A phenylalanine on one of the target's strands sits in the thick of this binding site, offering a flat, greasy ring to the binder's CDR3 loop. The target is a KTSC domain-containing protein from Bifidobacterium, possibly just one domain of it, and the binder is a nanobody. Every structure and every verdict on binding here is a computed prediction, not a measurement.

The target sequence: MSGRYSLPDGIGVPYHVPISDTESDLHIQVGDRFYGFVRESRLFDGRCEYTPLAPVGGYYEPVGDTQYPTLPEALAALADHLGDEDLKHRLEKES

The starting nanobody: EVQLVESGGGLVQAGGSLRLSCVASGITLGNGLHAWYRQPPGNERDWVATIRGDSTFYADSVKGRFTVSRDNAKNTLYLQMNSLEPEDTATYYCWDQGRNIWGQGTLVTVSS

Predicted complex (target, then binder):
Amino acid sequence: MSGRYSLPDGIGVPYHVPISDTESDLHIQVGDRFYGFVRESRLFDGRCEYTPLAPVGGYYEPVGDTQYPTLPEALAALADHLGDEDLKHRLEKES
Amino acid sequence: EVQLVESGGGLVQAGGSLRLSCVASGITLGNGLHAWYRQPPGNERDWVATIRGDSTFYADSVKGRFTVSRDNAKNTLYLQMNSLEPEDTATYYCWDQGRNIWGQGTLVTVSS
């Protein structure tokens, strides 16, 4: 699971949650904690885009208006939104 | 306390039908995103169906045979399973996205 996405040690995607024919919500785990979701959207040409999601009134909604070409970039945006320095630091080690 | 409880599983002959229920407590299902998954013996958990608002989505293997629905008055998610086949044998789980919680599962066994 986590090997599919080239993520730093301690960050994983234990579940892919299909929500349509072209989209899945990726369950993000940091250590042994659920961190949040990133939406993976498959485009016409087979490439994927990644949208960070945060909870809003019992639903998960996009953080901002940007789709990212890689999962680490979307996670960095989610970490910025949440103010999570530990996740930011982990993602920097991978780059 | 937030909890999802599945029921309605059991042993059924091929070609038969079952209706699974997922009763939520401590949370109102509303128009949120909810899904059914199944885990066949010795295999990974596979997506089966999603309901999001009034929209429904199905895995190719169950289209035309399974129907997901929600009764908000009973705070219950349903999976109607028709024309069951032995390969539908699995533990079925419901999932609530808003809280990221799973039910305990209900076993469905389809005999030939």
């Amino acid at each position: 699971m986590s090997g599919r996405y080239s993520l730093p040690d301690g960050i994983g995607v234990p579940y892919h949650v299909p929500i349509s024919d072209t989209e899945s919500d990726l369950h993000i785990q940091v250590g042994d904690r659920f961190y949040g979701f990133v939406r993976e959207s498959r485009l016409f040409d087979g490439r994927c885009e990644y949208t960070p999601l945060a909870p809003v009134g019992g639903y998960y909604e996009p953080v901002g208006d940007t789709q990212y070409p890689t999962l680490p970039e979307a996670l960095a945006a989610l970490a910025d939104h949440l103010g999570d320095e530990d996740l930011k630091h982990r993602l920097e080690k991978e780059s | 306390e937030v909890q999802l409880v599945e029921s309605g599983g059991g042993l059924v002959q091929a070609g038969g039908s079952l209706r699974l229920s997922c009763v939520a407590s401590g949370i109102t299902l509303g128009n949120g995103l909810h899904a059914w998954y199944r885990q066949p013996p010795g295999n990974e958990r596979d997506w089966v169906a999603t309901i999001r608002g009034d929209s429904t989505f199905y895995a190719d293997s169950v289209k035309g045979r399974f129907t997901v629905s929600r009764d908000n008055a009973k705070n219950t998610l349903y999976l109607q399973m028709n024309s069951l086949e032995p390969e539908d044998t699995a533990t079925y789980y419901c999932w609530d996205q808003g809280r990221n919680i799973w039910g305990q599962g209900t076993l469905v066994t389809v005999s030939s």

Residues are numbered sequentially along each chain, not by an antibody scheme. That phenylalanine is the target's Phe37. Each mutant is built on the best design so far, the incumbent, and compared with it.

## Positions 33 and 98

What comes of phenylalanine in place of the binder's Leu33, with aspartate in place of Gly98? The pair is expected to hurt. Leu33, in CDR1, rests against the target's Ile19, while Gly98, in CDR3, grazes target Gly58 and Tyr60. The mutant has no reliable pose, so neither the bulkier ring nor the new charge can be singled out.

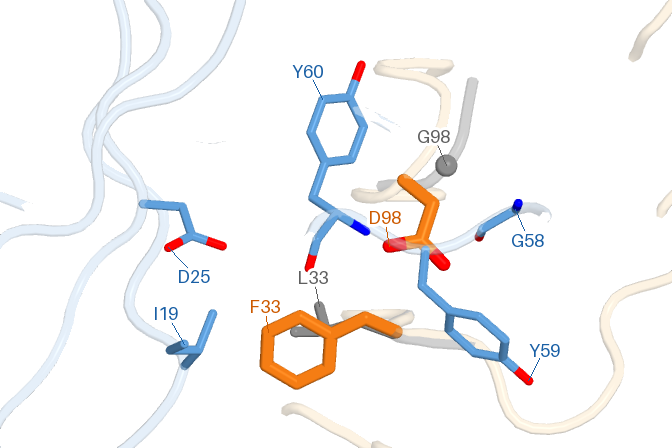
Phenylalanine 33 and aspartate 98, overlaid on the earlier pose near target Ile19, Gly58 and Tyr60, with old side chains gray, new ones orange and target residues blue. These views use one predicted model apiece and draw its polar contacts as dashes; the description keeps to bonds found in a majority of the models.

## Position 50

How does tyrosine fare in place of the binder's Thr50? It is predicted to be very harmful. This CDR2 threonine hydrogen-bonds to the backbone of target Pro18, and without it the binder finds no convincing placement. A bond to backbone demands close approach, which a long aromatic side chain probably prevents.

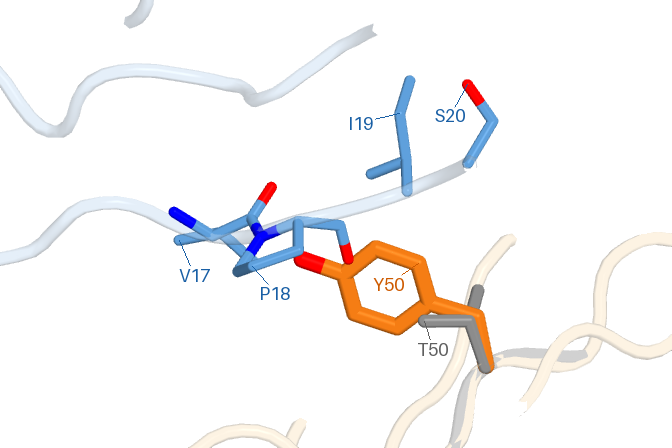
Tyrosine in place of Thr50, overlaid on the earlier pose beside target Val17, Pro18 and Ile19.

## Positions 52 and 98

What about serine in place of the binder's Arg52, plus leucine in place of Gly98? Together they are expected to hurt. Arg52, in CDR2, lies near the target's Arg39, so serine should remove a repulsion between positive charges, while leucine adds bulk near target Gly58. Yet the pose becomes uncertain, and the contacts don't say why.

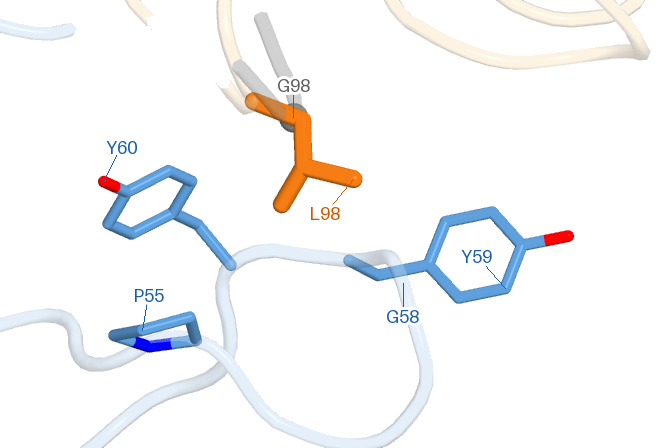
Leucine in place of Gly98, with target Pro55, Gly58, Tyr59 and Tyr60.

## Positions 52 and 97

Suppose the binder takes isoleucine in place of Arg52 and tyrosine in place of Gln97? This mutant is predicted to be harmful, and has no dependable pose. Gln97, in CDR3, hydrogen-bonds to the target's Asp25 while lying against its Phe37 and Tyr60. A rigid ring may be unable to do both jobs, though losing Arg52 could also matter.

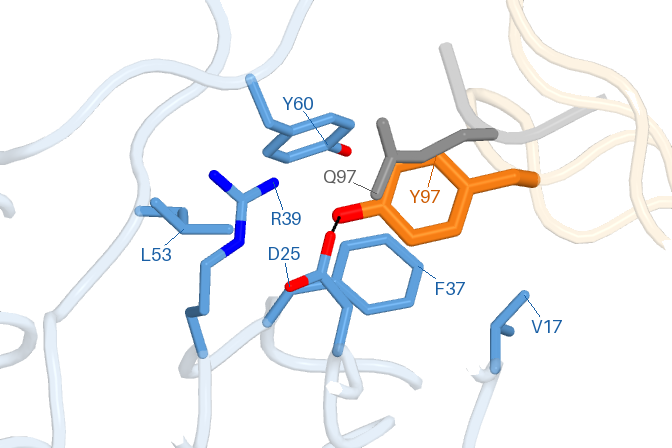
Tyrosine in place of Gln97, among target Asp25, Phe37, Arg39 and Tyr60.

## Positions 97 and 99

What happens with lysine in place of the binder's Gln97 and leucine in place of Arg99? The combination is expected to hurt badly. Lysine could in principle pair with target Asp25, but would also bring positive charge toward target Arg39. The binder's Arg99 has no lasting target contact to lose. With no credible pose, the blame stays undivided.

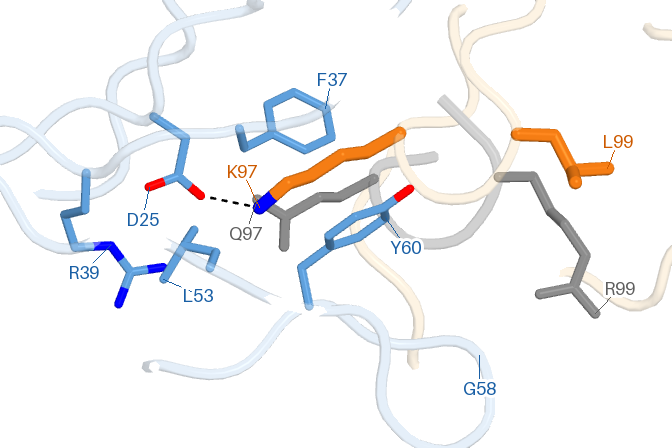
Lysine 97 and leucine 99, with target Asp25, Phe37, Arg39 and Tyr60.

## Positions 52 and 97 again

And valine in place of the binder's Arg52, again with tyrosine in place of Gln97? The pair is predicted to be very harmful. As before, the arginine near target Arg39 and the glutamine bonded to target Asp25 both go, and the pose is unresolved. The contacts don't explain why valine fares worse than isoleucine.

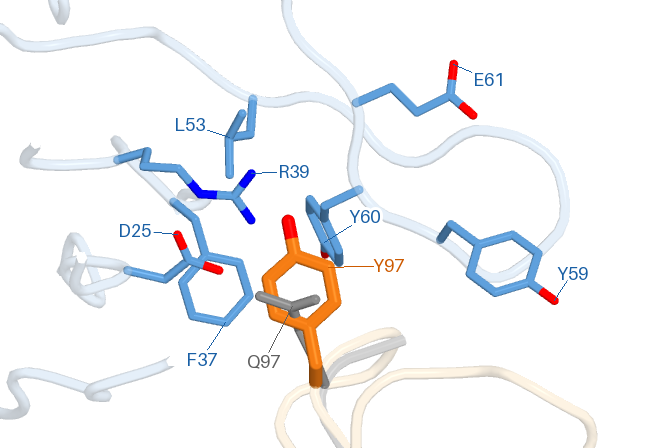
Tyrosine in place of Gln97, overlaid on the earlier pose near target Asp25, Phe37 and Tyr60.

## A methyl at 98

What does alanine do in place of the binder's Gly98? Even this small substitution is expected to hurt. Glycine only brushes target Gly58 and Tyr60, and with alanine the binder cannot be placed reliably. A methyl group may cost the loop flexibility without reaching far enough to gain useful packing.

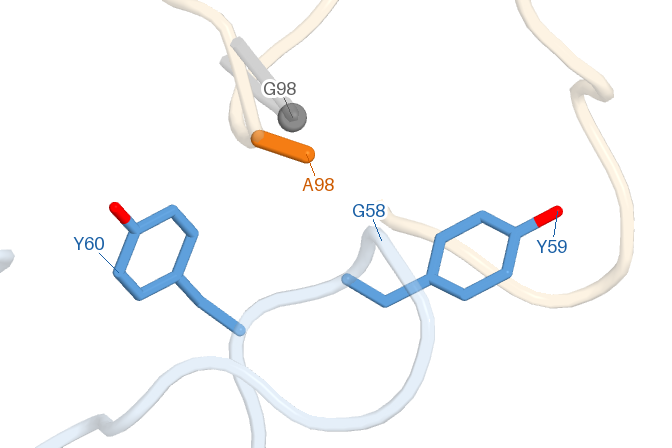
Alanine in place of Gly98, beside target Gly58, Tyr59 and Tyr60.

## An acid at 98

How about glutamate in place of the binder's Gly98? It too is predicted to be harmful, leaving no clear pose. Target Gly58 and Tyr60, which the glycine skims, offer no positive charge, so a carboxylate there may shed water for little return.

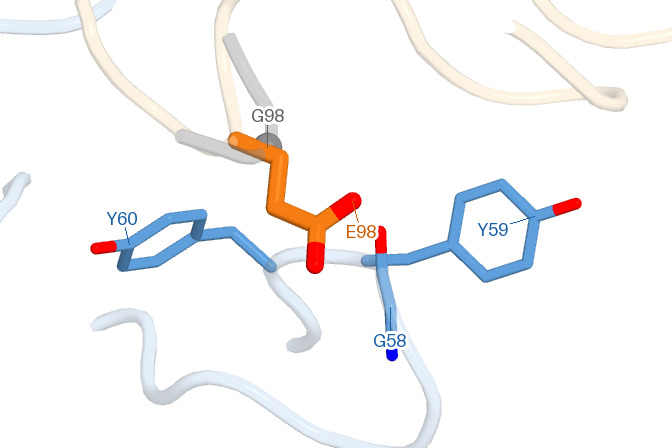
Glutamate in place of Gly98, beside target Gly58, Tyr59 and Tyr60.

## Arginine at 32, asparagine at 97

What follows from arginine in place of the binder's Gly32 and asparagine in place of Gln97? The two are expected to hurt, and the pose is lost. Gly32, in CDR1, just touches target Tyr59. Asparagine keeps glutamine's amide but is a carbon shorter, so it may fall short of target Asp25. The large arginine could equally be responsible.

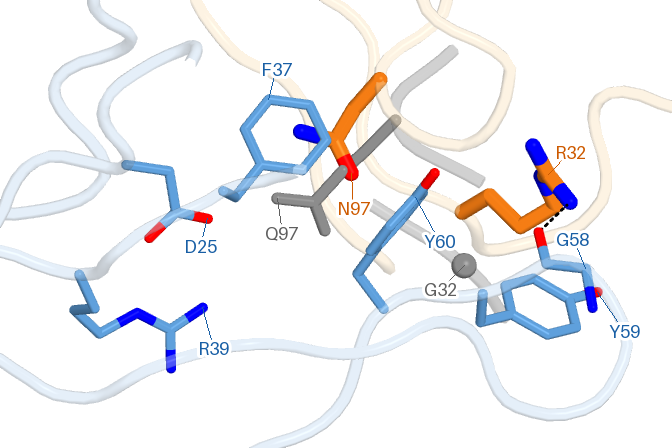
Asparagine 97 and arginine 32, with target Asp25, Phe37, Tyr59 and Tyr60.

## Serine at 32, leucine at 97

What if the binder has serine in place of Gly32 and leucine in place of Gln97? The prediction is again harmful, with no trustworthy pose. Serine is a modest addition near target Tyr59. Leucine might suit target Phe37 and Tyr60, but its side chain cannot hydrogen-bond to Asp25. That makes it a suspect, though it is not tested alone.

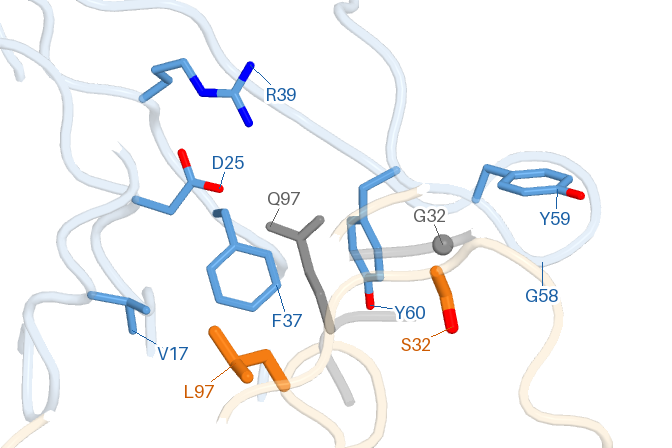
Leucine 97 and serine 32, with target Asp25, Phe37, Tyr59 and Tyr60.

## Positions 98 and 100

Where do leucine in place of the binder's Gly98 and isoleucine in place of Asn100 lead? They are expected to help greatly, and this mutant becomes the incumbent. Leu98 packs against target Gly58, which glycine only skimmed. Ile100, also in CDR3, lies on target Phe34 and Phe37 as asparagine did, but hydrocarbon plausibly suits those rings better than an amide.

Elsewhere, the binder's Phe57 gains contact with target Pro18 and Asp21, while its framework Tyr37 leaves target Val17. Leu98 appeared earlier in a losing pair with Ser52, so its company seems to matter.

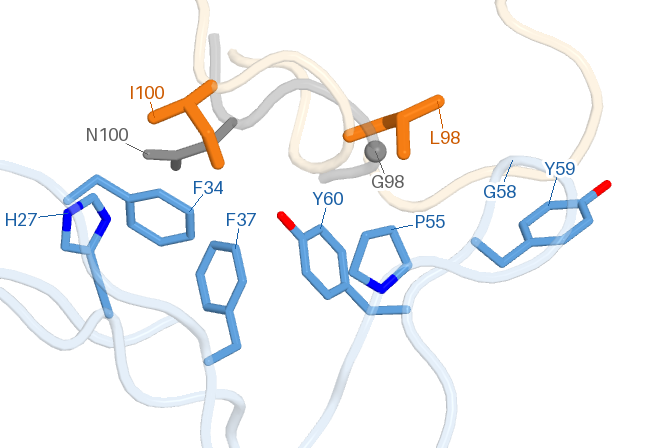
Isoleucine 100 and leucine 98, with target Phe34, Phe37, Gly58 and Tyr60.

## Position 95

What is the effect of valine in place of the binder's Trp95? It is predicted to be very harmful. This CDR3 tryptophan spans target Val17 and Phe37, and the mutant has no settled pose. Valine is hydrophobic too, but probably much too small to fill that space.

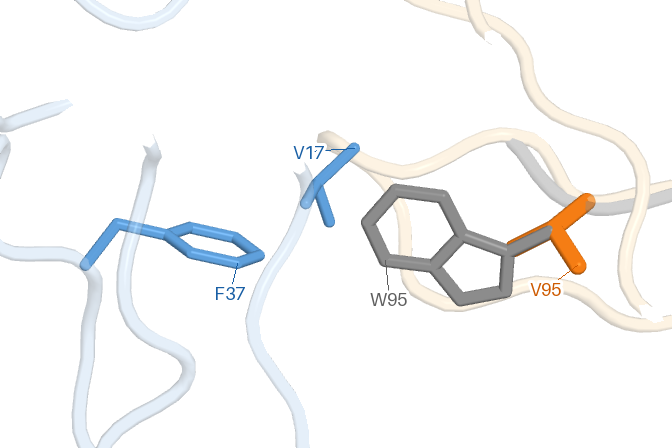
Valine in place of Trp95, overlaid on the earlier pose near target Val17 and Phe37.

## Glycine at 98

What happens with glycine back in place of the binder's Leu98? The reversal is expected to hurt severely. The packing on target Gly58 goes, and the pose becomes unreliable. This isolates the leucine: Ile100 without it does not sustain the gain. Leucine probably supplies a nonpolar reach that glycine and alanine lack, without glutamate's charge.

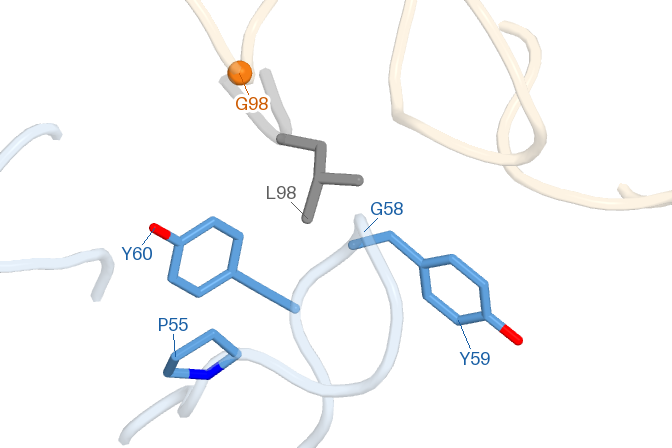
Glycine in place of Leu98, with target Pro55, Gly58, Tyr59 and Tyr60.

## Tyrosine at 100

How does tyrosine do in place of the binder's Ile100? It is predicted to be helpful, and joins Leu98 in the new incumbent. Tyr100 keeps the contacts with target Phe34 and Phe37, adds packing on His27, and hydrogen-bonds to His27 and Gln29. A ring tipped with a hydroxyl seems well matched to an aromatic patch with a polar rim.

The binder's framework also engages further. Its Tyr37 hydrogen-bonds to target His27, its Arg45 meets target Tyr15, and its Trp47 reaches target Val17.

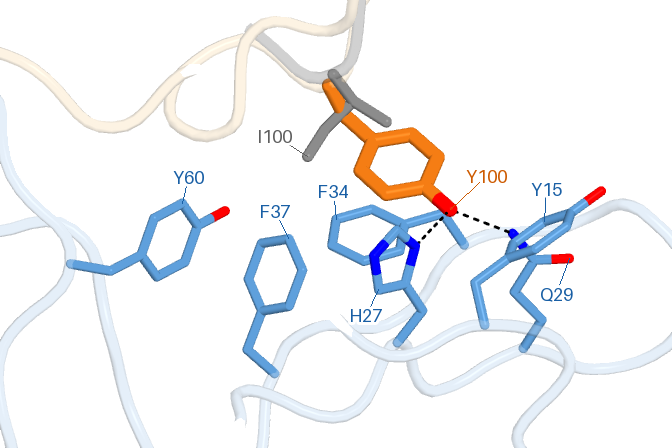
Tyrosine in place of Ile100, among target His27, Gln29, Phe34 and Phe37.

## Tryptophan at 100

What about tryptophan in place of the binder's Tyr100? This substitution is expected to hurt a great deal, and yields no firm pose. Tryptophan is aromatic but wider, and lacks the hydroxyl suited to target His27 and Gln29. Since isoleucine holds a pose without that hydroxyl, shape is probably part of the trouble.

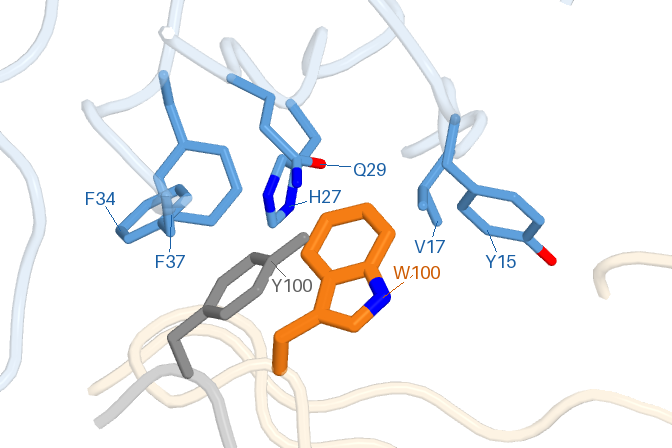
Tryptophan in place of Tyr100, among target His27, Gln29, Phe34 and Phe37.

## Methionine at 52, isoleucine at 98

What comes of methionine in place of the binder's Arg52 and isoleucine in place of Leu98? The pair is predicted to be very harmful, with the pose left in doubt. Leu98 now lies on both target Gly58 and Tyr60, and isoleucine, which branches nearer the backbone, may fit differently. But the charge near target Arg39 goes too, so the cause is ambiguous.

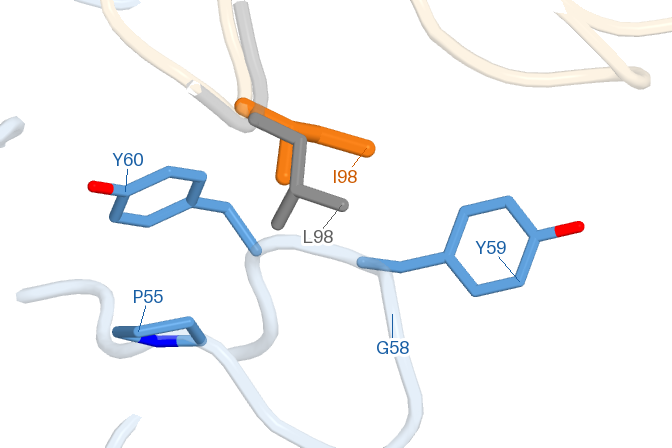
Isoleucine in place of Leu98, overlaid on the earlier pose near target Gly58, Tyr59 and Tyr60.

## Threonine at 32

What does threonine do in place of the binder's Gly32? It is predicted to be harmless, but no real gain, so the incumbent keeps glycine. Threonine turns a glancing touch on target Tyr59 into packing. There is apparently room here, but little reward for filling it this way.

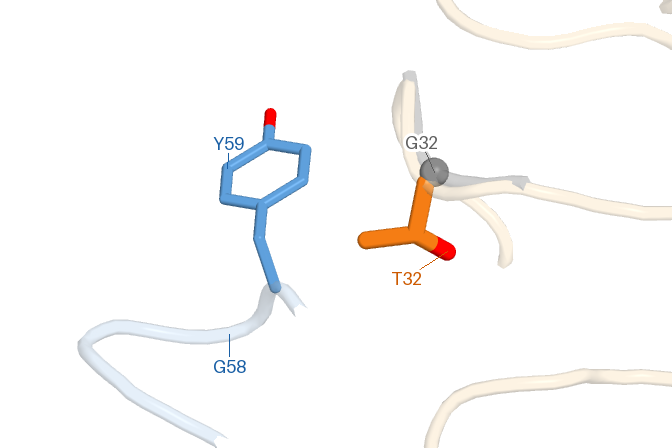
Threonine in place of Gly32, beside target Gly58 and Tyr59.

## Glutamine at 100

And glutamine in place of the binder's Tyr100? It is expected to hurt sharply, leaving no assured pose. Its amide could in principle hydrogen-bond to target His27 or Gln29, but offers less nonpolar surface to Phe34 and Phe37. That fits the earlier hint from asparagine that an amide suits this patch poorly.

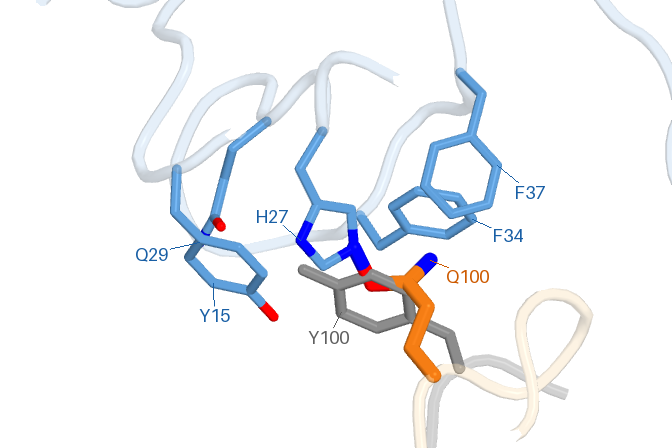
Glutamine in place of Tyr100, among target His27, Gln29, Phe34 and Phe37.

## The resulting design

The best design carries leucine in place of Gly98 and tyrosine in place of Asn100. It is predicted to be far better than the start, and its interface is modelled with confidence.

Its sequence: EVQLVESGGGLVQAGGSLRLSCVASGITLGNGLHAWYRQPPGNERDWVATIRGDSTFYADSVKGRFTVSRDNAKNTLYLQMNSLEPEDTATYYCWDQLRYIWGQGTLVTVSS

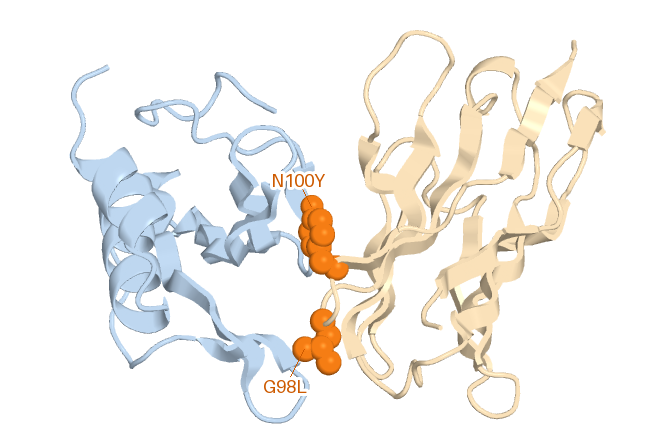
The final complex, with the target pale blue, the binder pale orange and the side chains that differ from the start as orange spheres.

## What this target wants

The predictions favor a binder whose CDR3 covers the aromatic patch around target Phe37. That means a large tryptophan at binder position 95, against target Val17, His27 and Phe37, and leucine at 98, against target Gly58 and Tyr60. At 100 they favor tyrosine, which covers the target's phenylalanines and hydrogen-bonds to its His27 and Gln29. Around this core, binder Thr50 bonds to the backbone of target Pro18, and framework residues Tyr37, Arg45, Trp47 and Trp102 line the target strand from Tyr15 to Pro18.

The binder's Gln97, bonded to target Asp25, looks worth keeping, as does Arg52 despite the like charge nearby. Every mutant lacking either fares worse, though neither is ever changed alone. The predictions argue against a bulky ring at 50, a small side chain at 95, tiny or acidic residues at 98, and tryptophan or glutamine at 100.